# Substitutions in a minibinder against an HK97-family tail protein

The target was an HK97-family tail protein from Gammaproteobacteria, or possibly one domain of it.

Target sequence: MVGLDDMQKQMSNLVDLATEKKKTKAAAMYAVKPMLDEAKSRAPVAEKAYYRYYRGSYRQRKRGNAKSSRQLMIPGKLKEAIKRKSVELDQSVGAAVYVGTAKALFNRKYYPFYWRFLERGTPKMAAKPIFRPTFDAGKYLALQRFKSRYKKYIDAIVKRQKLESLQDDGE

Starting minibinder sequence: EPEPVFDIEAPPERRPEVLAEARAVVRAYRRESRDLDPLAPRIELLPLDRGGLRVINGPERDPDGRTTVSVVAAD

Here is the predicted structure of the unmutated complex.
């Protein structure tokens, strides 16, 4: 497979910048799909909803208020909240797998912030990481999938431009 | 906020560039409030005039309290 530098040069010669960014984002979204699926598969699904309580600030604990924050843990909401999106950061374009929101009652959004405690663990809970194992298992496949899909886009553009040239000649 | 430890997997000639880009990505996420969550794995390209592909995980906190960002880059 040709290197990414060669493919990017070829694409930049075939299309304008806006199209090049669009194809890059699309290839990146394709590339991260297996990591999206793996991260969702690692998200735990409890059988029942329950409250999870977290430590408050030092001042709150001194006042005896040990329940300074909590989040309702709803079965399946972390899994639903794990998503992919195309991204543009500074001058880079790509895709991300991330924790977003899930649907809640009355069209409200639910952000399962407890995923951080699952990833790192707490004094009372052993870690059950989601993203580190997903990255370790899927990083090389993501690189391969991007290159393969990007090449496919280049080939399709070349074919289309050849057909358009023949049609303009009255053929 | 202390800089993370960067775990870079890249061709040796590309390592300085990949490190510089990874630092820039972390700084950009720290500046933008809606993207301050610990990073999930992602694929990003370098600016169009340079080429490059990287998969980034982190920042994540290790047991020593340090933050790590892992990057795999290819060409």
């Amino acid at each position: 497979m040709v290197g990414l530098d060669d493919m990017q040069k070829q694409m930049s010669n075939l299309v304008d910048l806006a199209t090049e960014k669009k194809k890059t984002k699309a290839a990146a979204m394709y590339a991260v799909k297996p990591m999206l699926d793996e991260a969702k598969s690692r998200a735990p699904v409890a059988e029942k909803a329950y409250y999870r309580y977290y430590r408050g600030s030092y001042r709150q604990r001194k006042r005896g208020n040990a329940k300074s924050s909590r989040q309702l843990m709803i079965p399946g909401k972390l899994k639903e909240a794990i998503k992919r999106k195309s991204v543009e950061l500074d001058q880079s374009v790509g895709a991300a797998v991330y924790v977003g929101t899930a649907k809640a009652l009355f069209n409200r959004k639910y952000y399962p912030f407890y995923w951080r405690f699952l990833e790192r663990g707490t004094p009372k809970m052993a870690a059950k990481p989601i993203f580190r194992p997903t990255f370790d298992a899927g990083k090389y496949l993501a690189l391969q999938r991007f290159k393969s899909r990007y090449k496919k886009y280049i080939d399709a553009i070349v074919k289309r431009q050849k057909l358009e040239s023949l049609q303009d000649d009255g053929e | 906020e202390p800089e993370p430890v960067f775990d870079i997997e890249a061709p040796p000639e590309r390592r300085p560039e990949v490190l510089a880009e990874a630092r820039a990505v972390v700084r950009a996420y720290r500046r933008e409030s809606r993207d301050l969550d610990p990073l999930a794995p992602r694929i990003e390209l370098l600016p169009l005039d340079r080429g490059g592909l990287r998969v980034i995980n982190g920042p994540e906190r290790d047991p020593d309290g340090r933050t790590t960002v892992s990057v795999v880059a290819a060409d």

All structures and outcomes here were predictions drawn from modelled interfaces, and none was measured.

Step 1. I43V and L48K were made together in the binder's second strand, where I43 grazed target A95 and L48 had no steady partner. The pair was predicted to be very harmful, and the starting design remained the parent sequence. The variant could not be placed reliably on the target, and the sparse original contacts did not explain why.

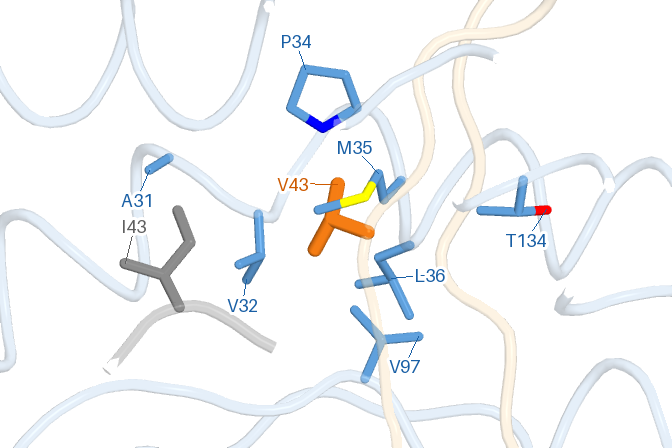
I43V near target M35, V97 and T134, with the old side chain gray, the new one orange and target residues blue. Dashes in these pictures mark polar contacts in a single prediction; the discussion ignores those that don't recur across predictions.

Step 2. I43Y was combined with N57F, which replaced a third-strand asparagine resting against target F135. The modelled interaction became far weaker, and the parent sequence was kept. No dependable binding geometry emerged. Either aromatic ring may have been too bulky, but their effects could not be separated.

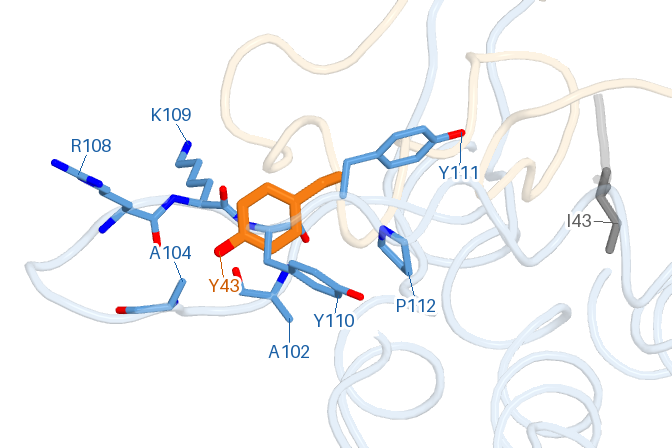
I43Y with target Y110, Y111 and P112.

Step 3. L45K put a lysine into the second strand, where leucine had leaned on target F146. This substitution alone was predicted to be severely harmful and was discarded. The model lost any well-defined docking arrangement, probably because a charged group is costly to bury against a phenyl ring.

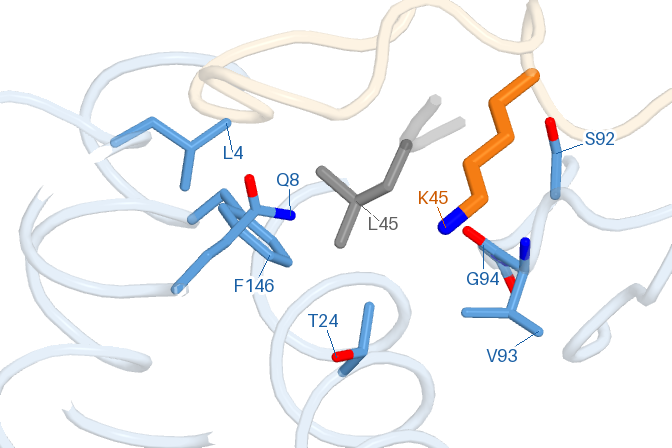
L45K with target T24, V93 and F146.

Step 4. N57H exchanged the asparagine beside target F135 for histidine. The modelled interaction grew stronger, and the variant became the parent sequence. H57 kept the F135 contact and also reached target F131 and R132, although elsewhere binder E32 came near the like-charged target D90. A compact, flat ring with polar edges plausibly suited this mixture of aromatic and charged neighbours.

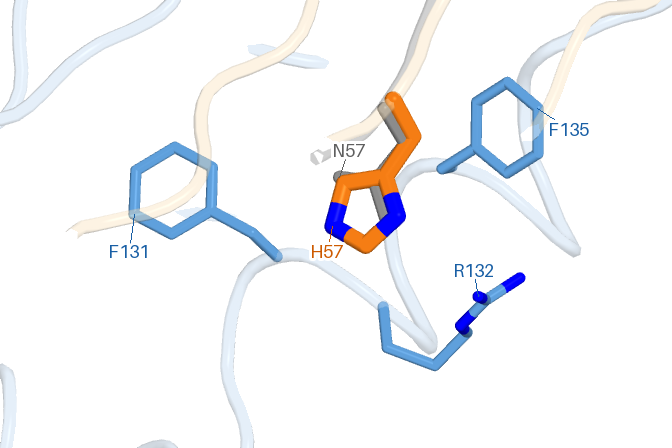
N57H with target F131, R132 and F135.

Step 5. E9L, R31E and L39F came next. In the first strand, E9 formed a salt bridge with target K139 and lay against Y140, to which it hydrogen-bonded. Helical R31 paired with target D90, and loop residue L39 brushed R120. The set was predicted to be very harmful and was dropped. No trustworthy complex resulted. Removing the charge pairs and placing an acid near D90 were likely costs, though no substitution was isolated.

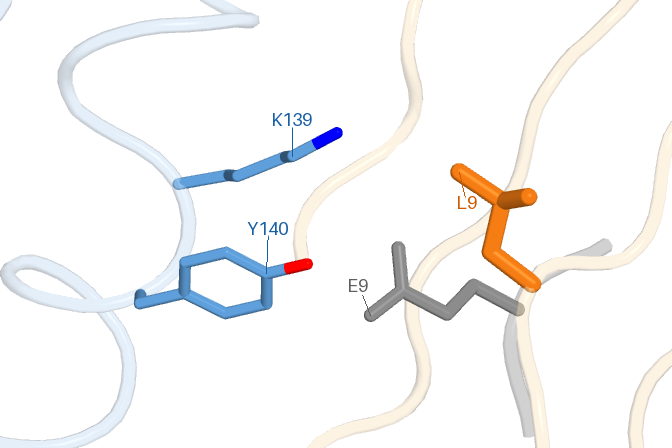
E9L with target K139 and Y140.

Step 6. V25E, L39M and H57A altered a helical valine that skimmed target L89, the loop leucine near R120, and the histidine lying on F131, R132 and F135. The modelled interaction weakened, so the parent sequence stood. E25 still skimmed L89, M39 just reached target R116, and A57 had no steady partner. Binder P41 gained contact with F131, but R31 lost its salt bridge and V55 its contact with target K139. Losing the histidine ring probably contributed, although it was not the only change.

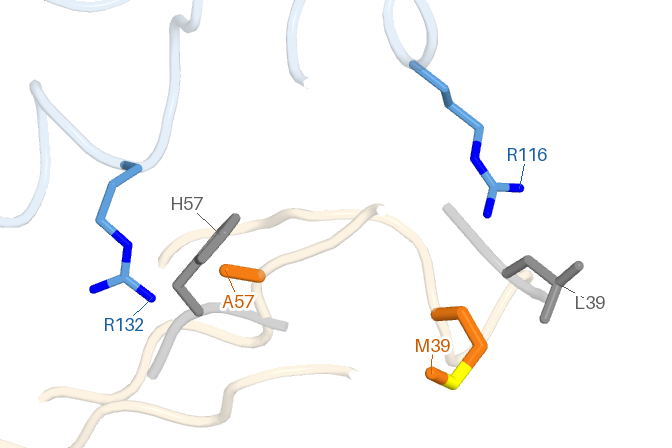
H57A and L39M with target R116 and R132.

Step 7. D75N neutralised the side chain of the binder's last residue, which had a backbone hydrogen bond to target K147. It was predicted to be harmless but offered no clear gain, and was not retained. N75 made only glancing contact with target L4 and K147, suggesting that neither the charge nor the hydrogen bond mattered much.

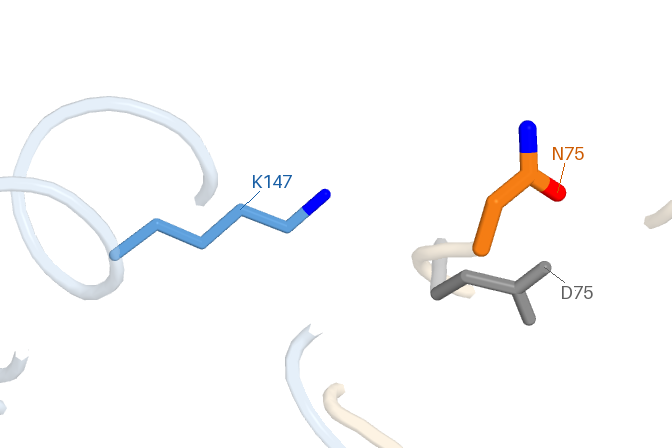
D75N with target K147.

Step 8. L53D and R54E introduced adjacent acids into the third strand. L53 had nestled among target L4, L143 and F146, whereas R54 only grazed L143. Predicted binding fell sharply, and both substitutions were set aside. The binder had no credible placement. A carboxylate in the leucine's hydrophobic site was the likelier cause, but the pair could not establish this.

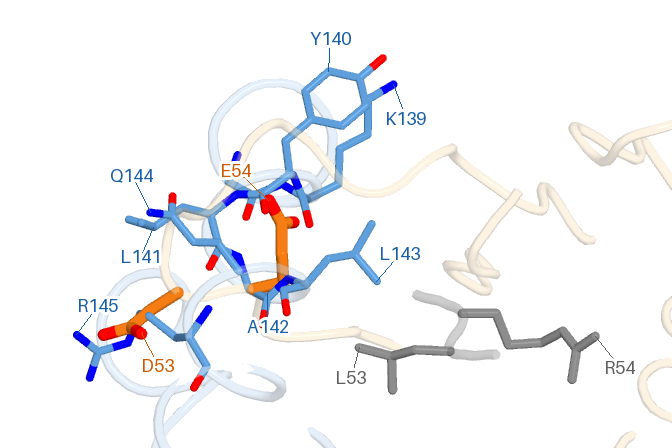
L53D and R54E with target K139, A142 and L143.

Step 9. V72Q replaced a fifth-strand valine that lay against target K139 and Y140. The prediction was of great harm, and valine stayed. The docking geometry became uncertain. The longer, polar glutamine probably fitted poorly against the tyrosine ring and the hydrocarbon portion of the lysine.

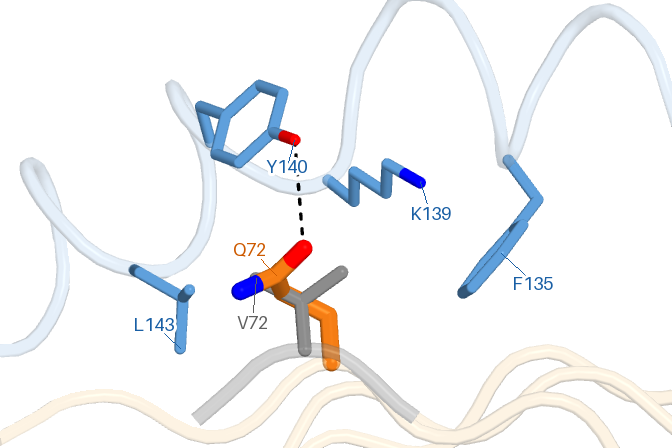
V72Q with target F135, K139, Y140 and L143.

Step 10. L53V shortened the side chain that met target L4, L143 and F146 while keeping it nonpolar. The modelled interaction was much weaker, leaving the parent sequence in place. Again no reliable complex was found. Taken with step 8, this suggested that the site needed leucine's reach and shape as well as its hydrophobicity.

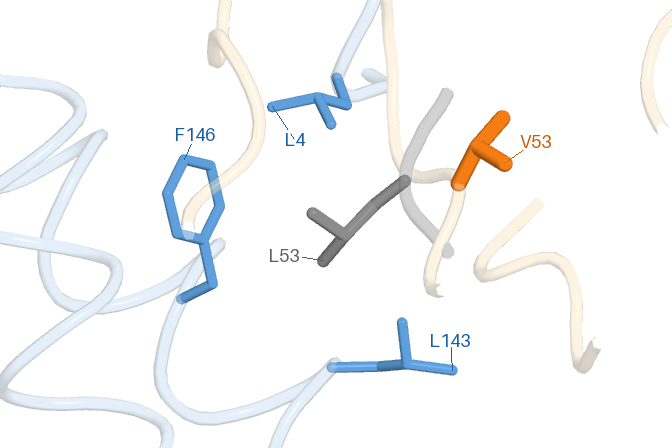
L53V with target L4, L143 and F146.

Step 11. R54Y put an aromatic ring in place of the arginine that grazed target L143. Predicted binding was essentially unchanged, and the substitution was not adopted. Y54 touched L143 just as lightly, while binder L53 gained contact with target K147 and D75 lost its hydrogen bond there. Position 54 appeared peripheral, which pointed further toward L53D as the difficulty in step 8.

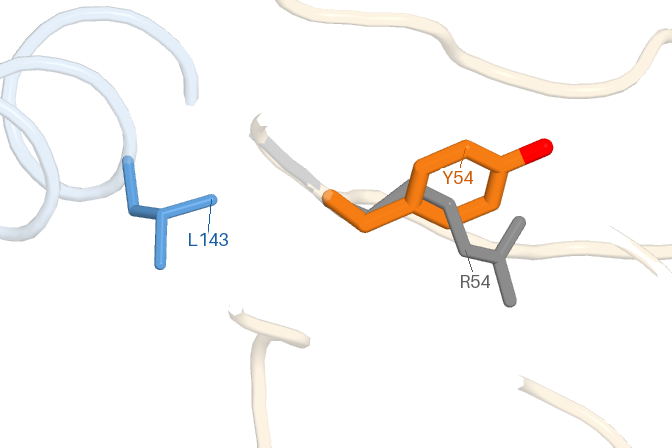
R54Y with target L143.

Step 12. V72A trimmed the valine lying on target K139 and Y140 to a methyl group. This was predicted to be harmful, though less so than glutamine, and valine was again kept. A72 touched the same residues but presumably covered less of their surface. Both variants were consistent with a preference for a nonpolar side chain of about valine's size.

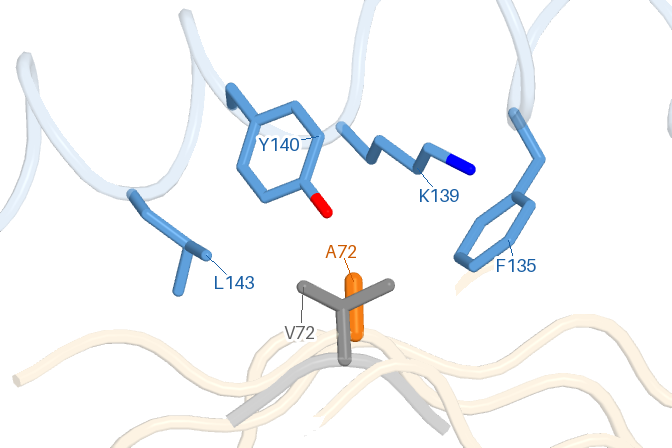
V72A with target F135, K139, Y140 and L143.

Step 13. I56S placed a small polar residue in the third strand, where isoleucine had made only marginal contact with target F135. The modelled interaction weakened drastically, and the variant was abandoned. It had no convincing position on the target. So light a contact did not explain the loss, and I56 may instead have supported the binder's own fold.

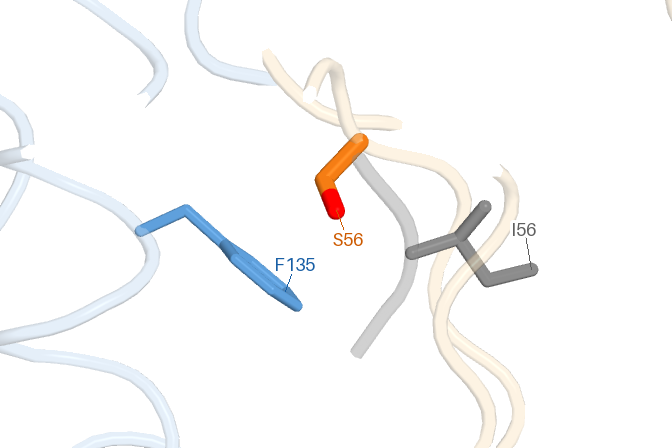
I56S with target F135.

Step 14. P47E, D49V and I56L were introduced together. In the second strand, P47 rested on target T24 and F146, and D49 brushed Q91 and S92. I56 still grazed F135. The combination was predicted to be helpful and became the parent sequence. E47 kept proline's contacts, hydrogen-bonded to target Q8 and T24, and paired its backbone with V93. V49 lay against target Q91 and formed a backbone bond with it. L56 remained marginal, and binder D75 lost its bond to K147. Proline lacks an amide hydrogen, so replacing it may have extended strand pairing with the target, but credit belonged to the group.

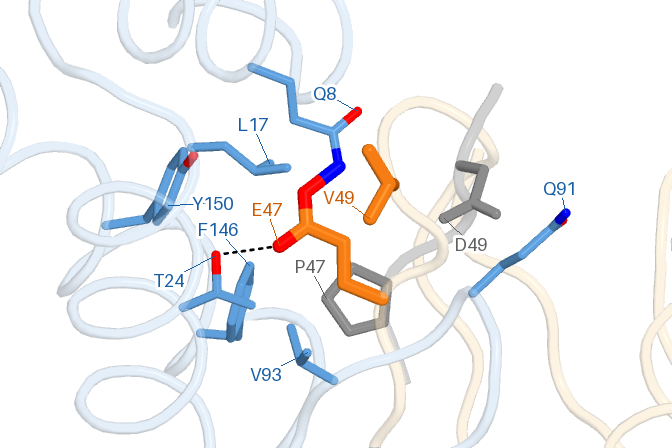
P47E and D49V with target Q8, T24, Q91, V93 and F146.

Step 15. A40G, E47P and H57N removed a loop methyl group resting on target W115, the glutamate bonded to Q8, T24 and V93, and the histidine against F131, R132 and F135. Together they were predicted to be harmful, and none was carried forward. G40 scarcely reached W115, P47 retained only nonpolar contacts with T24 and F146, and N57 met only F135. New contacts from binder V25 to target L89 and from A74 to L143 evidently did not compensate. The result agreed with steps 4 and 14 without apportioning the loss.

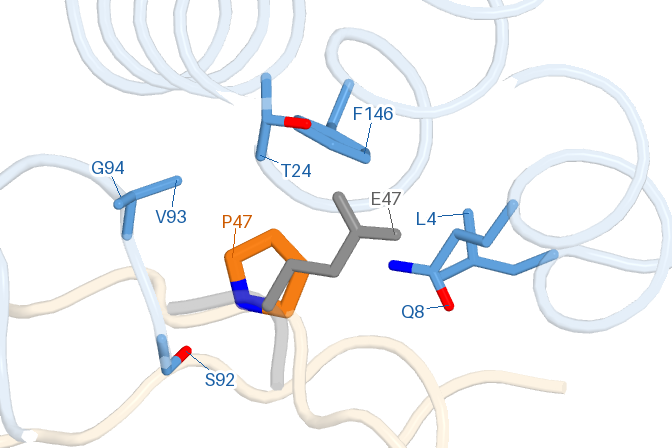
E47P with target Q8, T24, V93 and F146.

Step 16. L48F and V49N changed neighbours in the second strand. L48 by now lay against target S92, and V49 was in contact with Q91 and backbone-bonded to it. The modelled interaction strengthened, and both were retained. F48 covered Q91 and S92, while N49 gave up the backbone bond and only brushed target Q8 and Q91. E47 lost its hydrogen bond to Q8, but the backbones of binder F48, R50 and G51 now bonded to that residue, and V25 settled against target L89. The broader ring and a rearranged turn may both have helped.

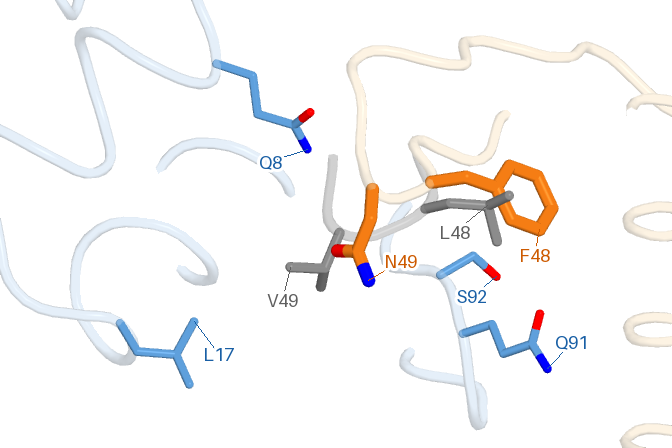
L48F and V49N with target Q8, Q91 and S92.

This last variant was the best overall, carrying P47E, L48F, D49N, I56L and N57H relative to the start. Its predicted binding was far stronger than that of the starting design, and its interface was modelled with confidence.

Final minibinder sequence: EPEPVFDIEAPPERRPEVLAEARAVVRAYRRESRDLDPLAPRIELLEFNRGGLRVLHGPERDPDGRTTVSVVAAD

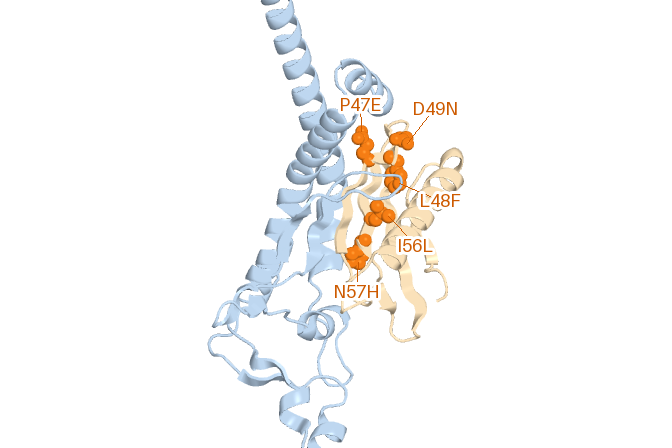
The final complex, with the target pale blue, the binder pale orange and the side chains that differ from the start as orange spheres.

The predictions favored a binder strand paired with the target's backbone, through binder I43, L45 and E47 opposite target V97, A95 and V93. They also favored well-fitted nonpolar side chains against the target's helices: I43 by M35, F131 and F135, L45 by F146, L53 among L4, L143 and F146, and V72 on K139 and Y140. Histidine was preferred to asparagine at binder position 57. Glutamate at 47, leucine at 56, and phenylalanine at 48 with asparagine at 49 were supported only in combination. Binder E9, R31, D37 and E60 formed salt bridges with target K139, D90, R116 and R132, though none was tested alone, while positions 54 and 75 tolerated the single substitutions tried.

The predictions argued against charge at binder position 45, shortening L53, a smaller or polar replacement for V72, and serine at 56. Less directly, they disfavored an acid at 53 and proline at 47, where the strand appeared to need a free backbone amide.